Researcher: The target is a CdiI immunity protein domain-containing protein from Burkholderiaceae: MPVALYIDDNYHYQDTDYRSGPLNFDDLEAALAEARRIVDDFLAEARQPDRGAGELFTQFKMFGPDPWIVLPGDDSPTVPFSAWDYARERCRELCTGPSQ

The starting nanobody, numbered sequentially, is: QVQLQESGGGLVMTGGSLRLSCAVSGRTSRVFGAAWFRQAPGKEREFVSGMDLTSGTTYSADSVKDRFTISRDKTKNTVYLQMNSLKPEDTAVYYCAAAKITLLPDELEESDFNYWGQGTQVTVSS

Modeller: Every structure and binding outcome here comes from computation rather than experiment.

Researcher: The first step is p.Ser111Asp, at a CDR3 serine with no steady target contact. Does predicted affinity rise or fall?

Modeller: Neither; it is about the same, so the mutation is dropped. Asp111 forms a salt bridge with target Lys61, but binder Asp112 already pairs with that lysine, so a second charge may add little.

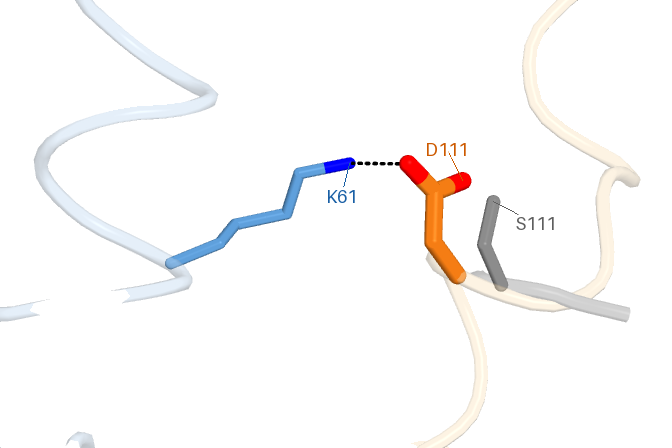
The p.Ser111Asp site with target Lys61, showing the old side chain in gray, the new in orange and target residues in blue. In every panel, a dashed line is a polar contact in that particular model; the text goes by what most predictions agree on, which may be fewer bonds.

Researcher: In CDR1, Arg30 bridges to target Asp8 and Asp66 and lies against Trp68, near the like-charged Arg19. In CDR3, Thr102 hydrogen-bonds to target Asp85 and Arg88. Is my colleague right that p.Arg30Lys + p.Thr102Ile binds more poorly?

Modeller: Yes, predicted binding is far weaker, and no reliable pose emerges. Isoleucine lacks threonine's hydroxyl and lysine offers fewer hydrogen bonds than arginine; either could matter.

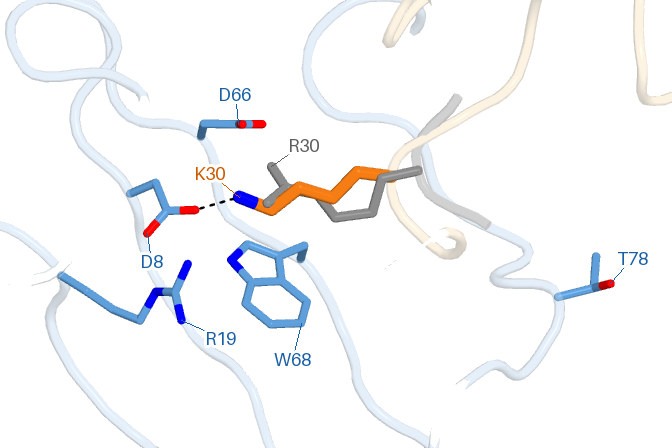
The p.Arg30Lys site with target Asp8, Arg19, Asp66 and Trp68.

Researcher: CDR1 Arg27 rests on target Trp68, close to Arg19. If the working design acquires p.Arg27Trp, which way does binding move?

Modeller: Probably nowhere; the prediction stays flat, and we keep arginine. Trp27 finds no steady contact, so lost packing may offset any relief from charge repulsion.

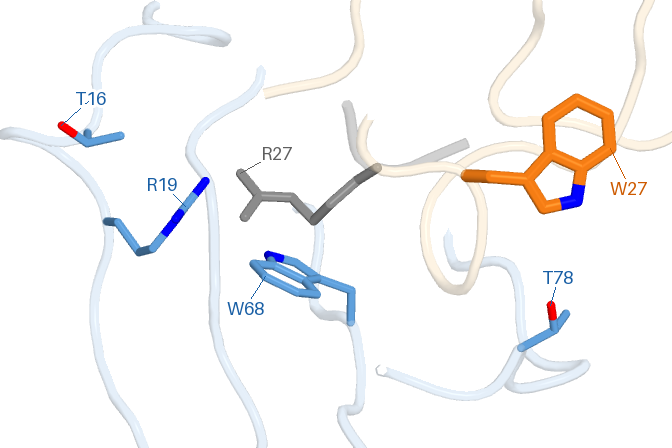
The p.Arg27Trp site with target Arg19 and Trp68.

Researcher: CDR1 Ser29 grazes target Thr78. In CDR3, Leu104 leans on target Arg88, and Glu107 pairs with Arg88 and Arg92. Does p.Ser29Leu + p.Leu104Met + p.Glu107Arg leave affinity intact?

Modeller: No, predicted affinity drops, and the pose is uncertain. Putting a positive charge beside two helical arginines is a plausible cause, though the mutations aren't separated.

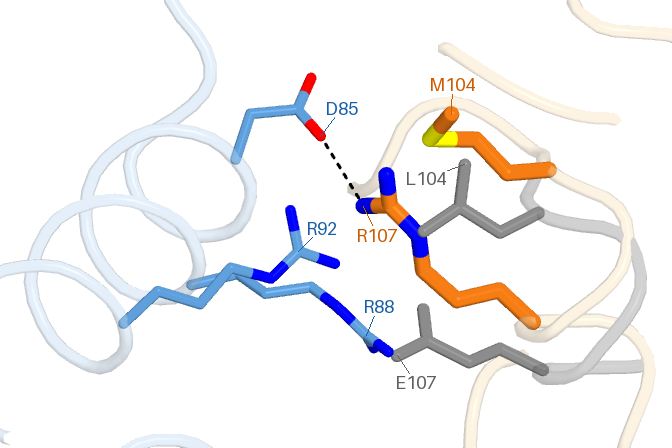
The p.Leu104Met + p.Glu107Arg sites with target Asp85, Arg88 and Arg92.

Researcher: CDR3 Asn114 makes a backbone hydrogen bond to target Tyr13 and touches Trp84, while Ser29 brushes Thr78. Tell me whether p.Ser29Lys + p.Asn114Thr gains or loses affinity.

Modeller: It gains predicted affinity and becomes the working design. Thr114 keeps the backbone bond and now packs against Tyr13, and binder Ser111 gains a hydrogen bond to target Lys61. Lys29 still only grazes Thr78. Neither mutation can be credited alone.

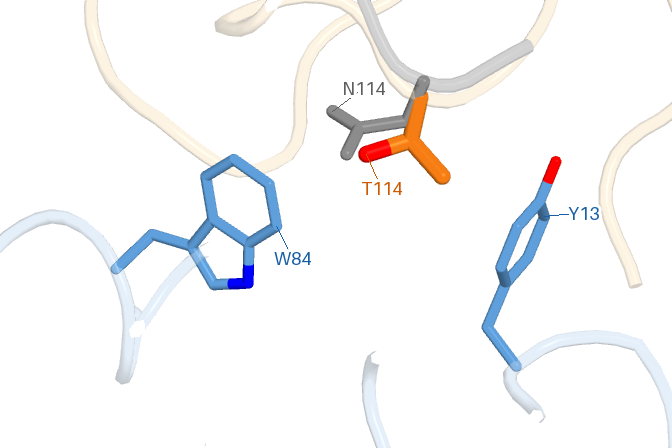
The p.Asn114Thr site with target Tyr13 and Trp84.

Researcher: CDR3 Lys100 bridges to target Asp66, hydrogen-bonds to Asn10, bonds through its backbone to Ser82 and lies on Trp84. My colleague expects p.Lys100His to bind more poorly. Do you agree?

Modeller: Yes, the prediction is weaker. His100 keeps Ser82 and Trp84 but loses Asn10 and Asp66, and binder Glu107 loses target Arg88. Histidine, shorter and mostly neutral, probably leaves Asp66 less well compensated.

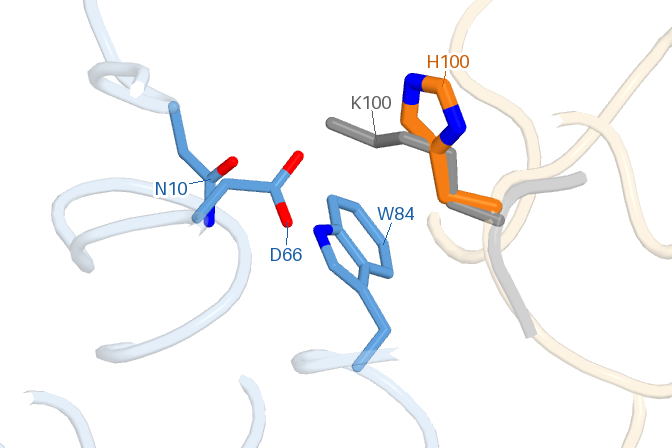
The p.Lys100His site with target Asn10, Asp66 and Trp84.

Researcher: Suppose the working design acquires p.Thr114Tyr, replacing the threonine against target Tyr13. Where does binding go?

Modeller: Upward in the prediction, so we carry it forward. Tyr114 packs against target Asn10, Tyr13 and Trp84 and hydrogen-bonds to the Asn10 backbone. Binder Val2 and Tyr115 pick up target Gln14. These gains apparently outweigh some contacts lost between CDR3 and target Asp85 and Arg88.

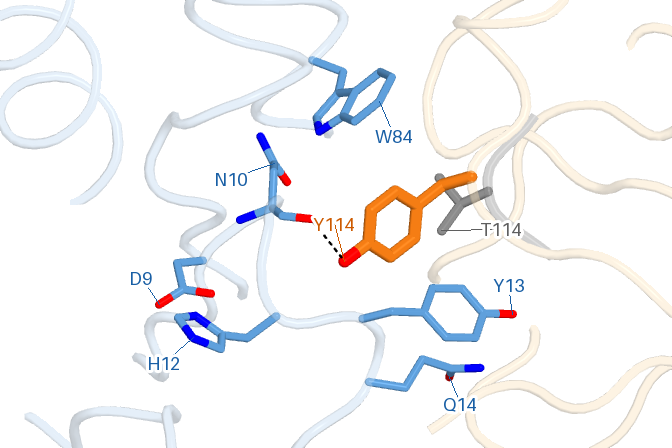
The p.Thr114Tyr site with target Asn10, Tyr13, Gln14 and Trp84.

Researcher: Does p.Tyr114Ala, removing that ring from target Asn10, Tyr13 and Trp84, preserve affinity?

Modeller: No, predicted affinity drops sharply. Ala114 scarcely reaches Tyr13, the new Gln14 contacts disappear, and binder Lys100 loses Asn10. A methyl group seems too small to fill the space.

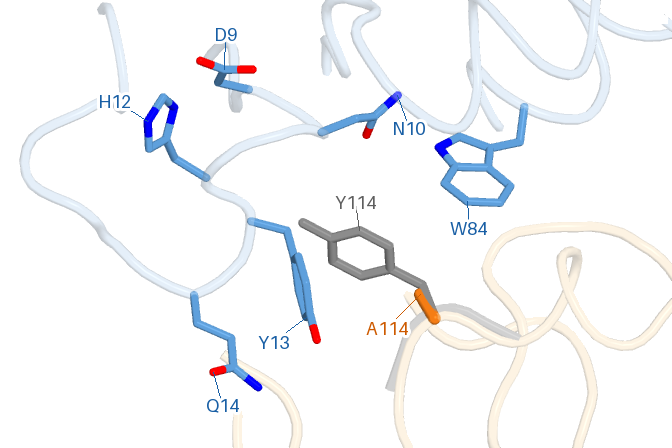
The p.Tyr114Ala site with target Asn10, Tyr13, Gln14 and Trp84.

Researcher: In CDR3, Ile101 nestles among target Phe57, Trp84, Asp85 and Arg88, Thr102 bonds to Asp85 and Arg88, and Glu109 pairs with Lys61. Does p.Ile101Asp + p.Thr102Leu + p.Glu109Asn gain or lose?

Modeller: It loses heavily in the prediction, with no dependable pose. Placing a charge against aromatic rings, removing a hydroxyl and neutralizing an acid could each contribute.

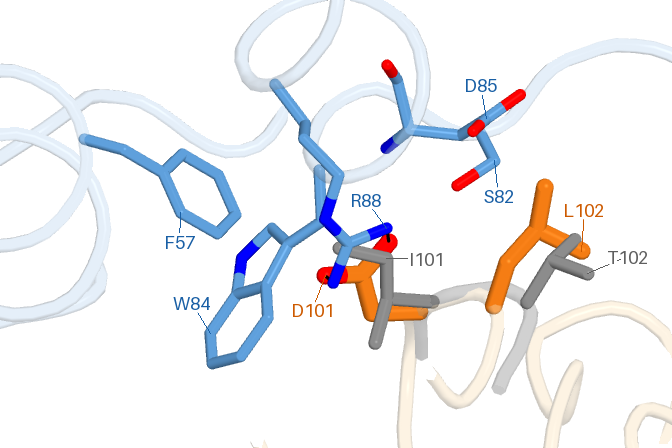
The p.Ile101Asp + p.Thr102Leu sites with target Phe57, Trp84, Asp85 and Arg88.

Researcher: Arg30 pairs with target Asp8 and Asp66, and CDR3 Asp112 with Lys61. Is p.Arg30Glu + p.Asp112Asn a poorer binder, as my colleague thinks?

Modeller: Yes, it is predicted to be much poorer and cannot be placed confidently. Glu30 would face two acids, and Asn112 cannot form a salt bridge, so both are suspects.

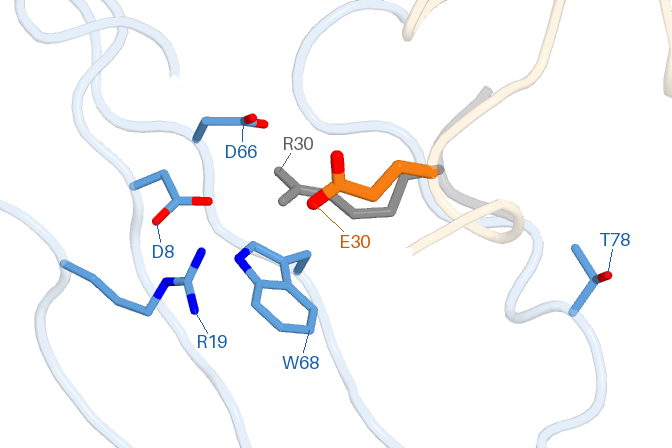
The p.Arg30Glu site with target Asp8, Arg19, Asp66 and Trp68.

Researcher: Tyr114 bonds to the target's Asn10 backbone and packs against Tyr13 and Trp84. Which direction would p.Tyr114Phe take us?

Modeller: Steeply downward, by prediction. Phe114 retains Tyr13 and Trp84 but loses Asn10, as does binder Lys100, and binder Val2 lets go of Gln14. The hydroxyl appears to anchor the ring and help organize its neighbours.

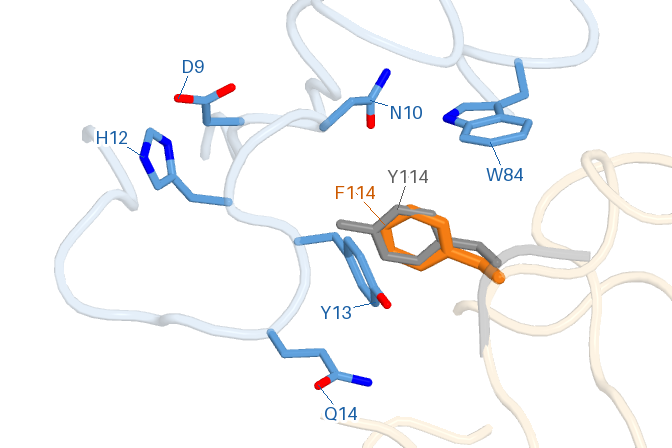
The p.Tyr114Phe site with target Asn10, Tyr13, Gln14 and Trp84.

Researcher: Arg30 and Lys100 both bridge to target Asp66, Arg30 also reaches Asp8 and Trp68, and Tyr114 holds Asn10, Tyr13 and Trp84. Does affinity survive p.Arg30Pro + p.Lys100Leu + p.Tyr114Thr?

Modeller: Predicted affinity actually increases, making this the working design. Binder Lys29 leaves Thr78 and takes over Asp8, Asp66 and Trp68, while Pro30 settles on Thr78. Leu100 keeps the Ser82 backbone bond and Trp84 packing, and Thr114 rests on Tyr13. Proline may shape the loop so that Lys29 supplies the missing charge, but no mutation is isolated.

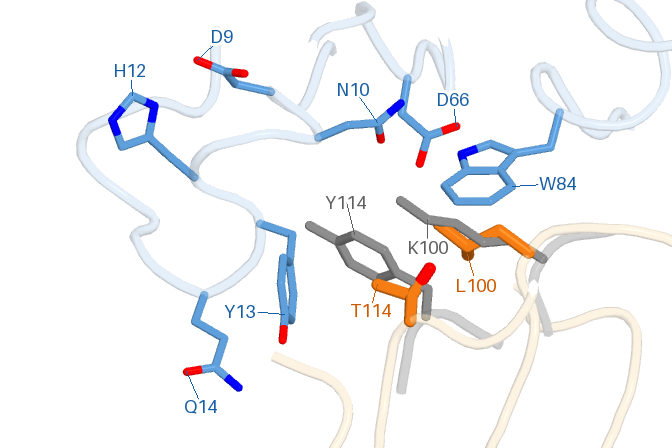
The p.Lys100Leu + p.Tyr114Thr sites with target Asn10, Tyr13, Asp66 and Trp84.

Researcher: CDR1 Phe32 covers target Pro80, Phe81 and Ser82, and Thr102 bonds to Asp85 and Arg88. Is p.Phe32Leu + p.Thr102Asn a gain or a loss?

Modeller: A large predicted loss. Leu32 only skims Ser82 and Asp85. Asn102 keeps the backbone bonds but lacks the side-chain bond to Asp85, and binder Glu109 loses target Lys61. Both poorer packing and lost bonding may count.

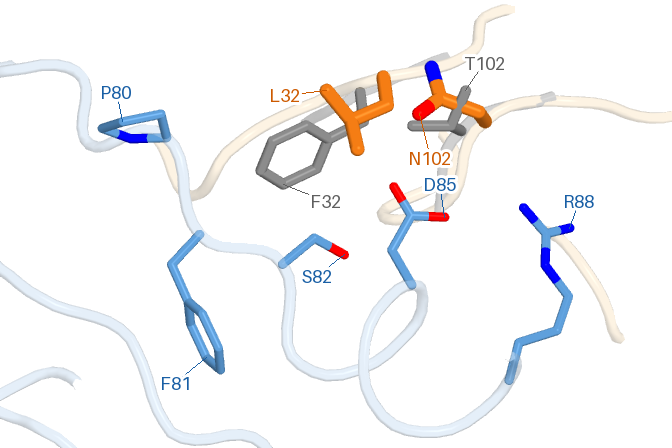
The p.Phe32Leu + p.Thr102Asn sites with target Pro80, Phe81, Ser82, Asp85 and Arg88.

Researcher: Pro30 sits on target Thr78, and Asp112 pairs with Lys61. My colleague suspects p.Pro30Arg + p.Asp112Glu weakens binding. What is your opinion?

Modeller: The prediction agrees: binding is far weaker, with no trustworthy pose. Arginine might disturb the arrangement of Lys29, or glutamate might be too long for its site. Without contacts, I cannot tell.

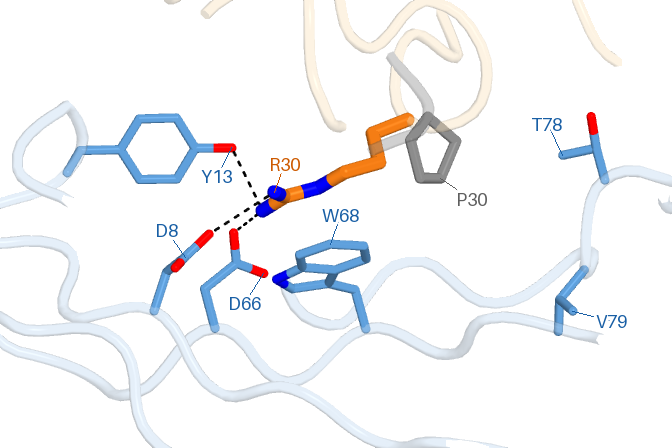
The p.Pro30Arg site with target Asp8, Asp66, Trp68 and Thr78.

Researcher: Lys29 bridges to target Asp8 and Asp66 over Trp68, and Asp112 bridges to Lys61. What would p.Lys29Met + p.Asp112Trp do?

Modeller: It would lower predicted binding greatly. Met29 keeps only Trp68. Trp112 packs against target Phe57 and Lys61, but binder Glu109 and Ser111 lose their bonds to that lysine. Hydrophobic contact seems a poor substitute for these charge pairs.

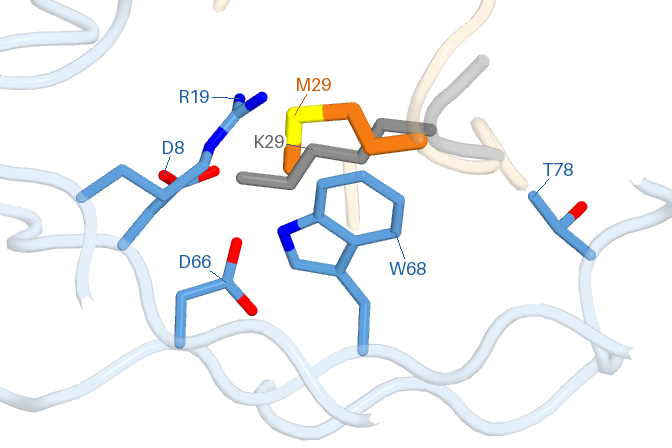
The p.Lys29Met site with target Asp8, Asp66 and Trp68.

Researcher: Pro30 touches target Thr78, Glu109 pairs with Lys61, and CDR3 Tyr115 lies against Tyr13. Does p.Pro30Gln + p.Glu109Met + p.Tyr115Met maintain affinity?

Modeller: No, predicted affinity falls a long way. Gln30 moves onto target Trp68, while binder Lys29 loses that contact and both salt bridges. Met109 hardly meets Lys61, and Met115 stays on Tyr13. This fits proline positioning Lys29, without proving it.

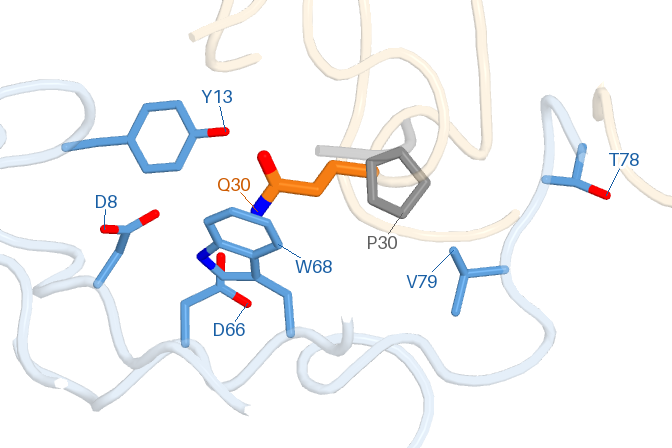
The p.Pro30Gln site with target Asp8, Asp66, Trp68 and Thr78.

Researcher: Tell me whether p.Phe32Val, at the ring over target Pro80, Phe81 and Ser82, gains or loses affinity.

Modeller: It loses predicted affinity. Val32 touches target Val79 instead, as does binder Pro30. Valine is probably too short to span the original patch.

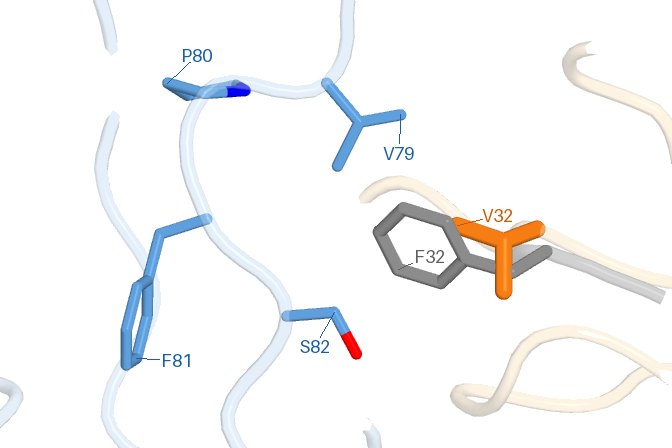
The p.Phe32Val site with target Val79, Pro80, Phe81 and Ser82.

Researcher: And p.Phe32Met, over the same target residues? My colleague predicts poorer binding.

Modeller: So does the model. Met32 reaches only Ser82, suggesting that a flexible chain cannot replace the broad, flat ring.

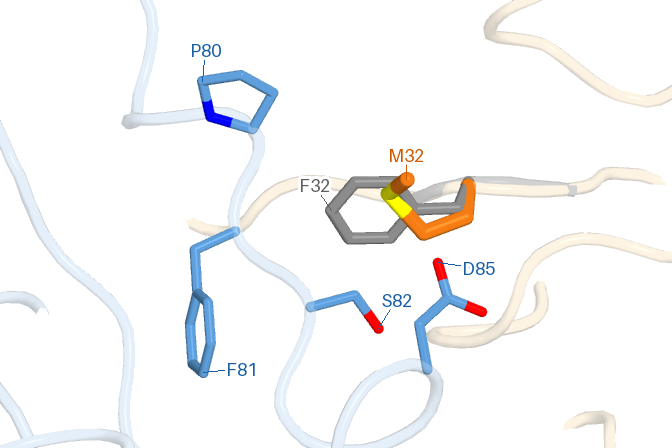
The p.Phe32Met site with target Pro80, Phe81 and Ser82.

Researcher: Which design is best overall?

Modeller: The working design, carrying p.Ser29Lys + p.Arg30Pro + p.Lys100Leu + p.Asn114Thr. It has a confidently modelled interface and is predicted to bind far better than the start: QVQLQESGGGLVMTGGSLRLSCAVSGRTKPVFGAAWFRQAPGKEREFVSGMDLTSGTTYSADSVKDRFTISRDKTKNTVYLQMNSLKPEDTAVYYCAAALITLLPDELEESDFTYWGQGTQVTVSS

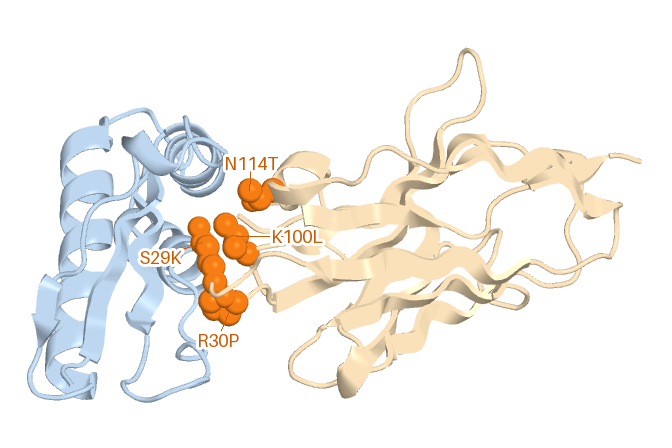
The final complex, with the target in pale blue, the binder in pale orange and the changed side chains as orange spheres.

Researcher: What does this target want from a binder?

Modeller: In CDR1, the predictions favor a positive charge facing target Asp8 and Asp66, here Lys29 with Pro30 beside it, and phenylalanine at 32 over the target's Pro80 to Ser82.

In CDR3, they favor hydrophobic Leu100 and Ile101 against target Trp84, Thr102 hydrogen-bonding to Asp85, and acids facing basic residues: Glu107 for Arg92, and Glu109 and Asp112 for Lys61. Most of that evidence comes from combined mutations. Position 114, beside target Tyr13, takes threonine in the best design; with Arg30 and Lys100 present, tyrosine does better, while phenylalanine and alanine fall far short of it.

The predictions argue against aliphatic replacements for Phe32, against removing Thr102's hydroxyl, and against neutralizing or reversing a paired charge unless a neighbour takes over its role.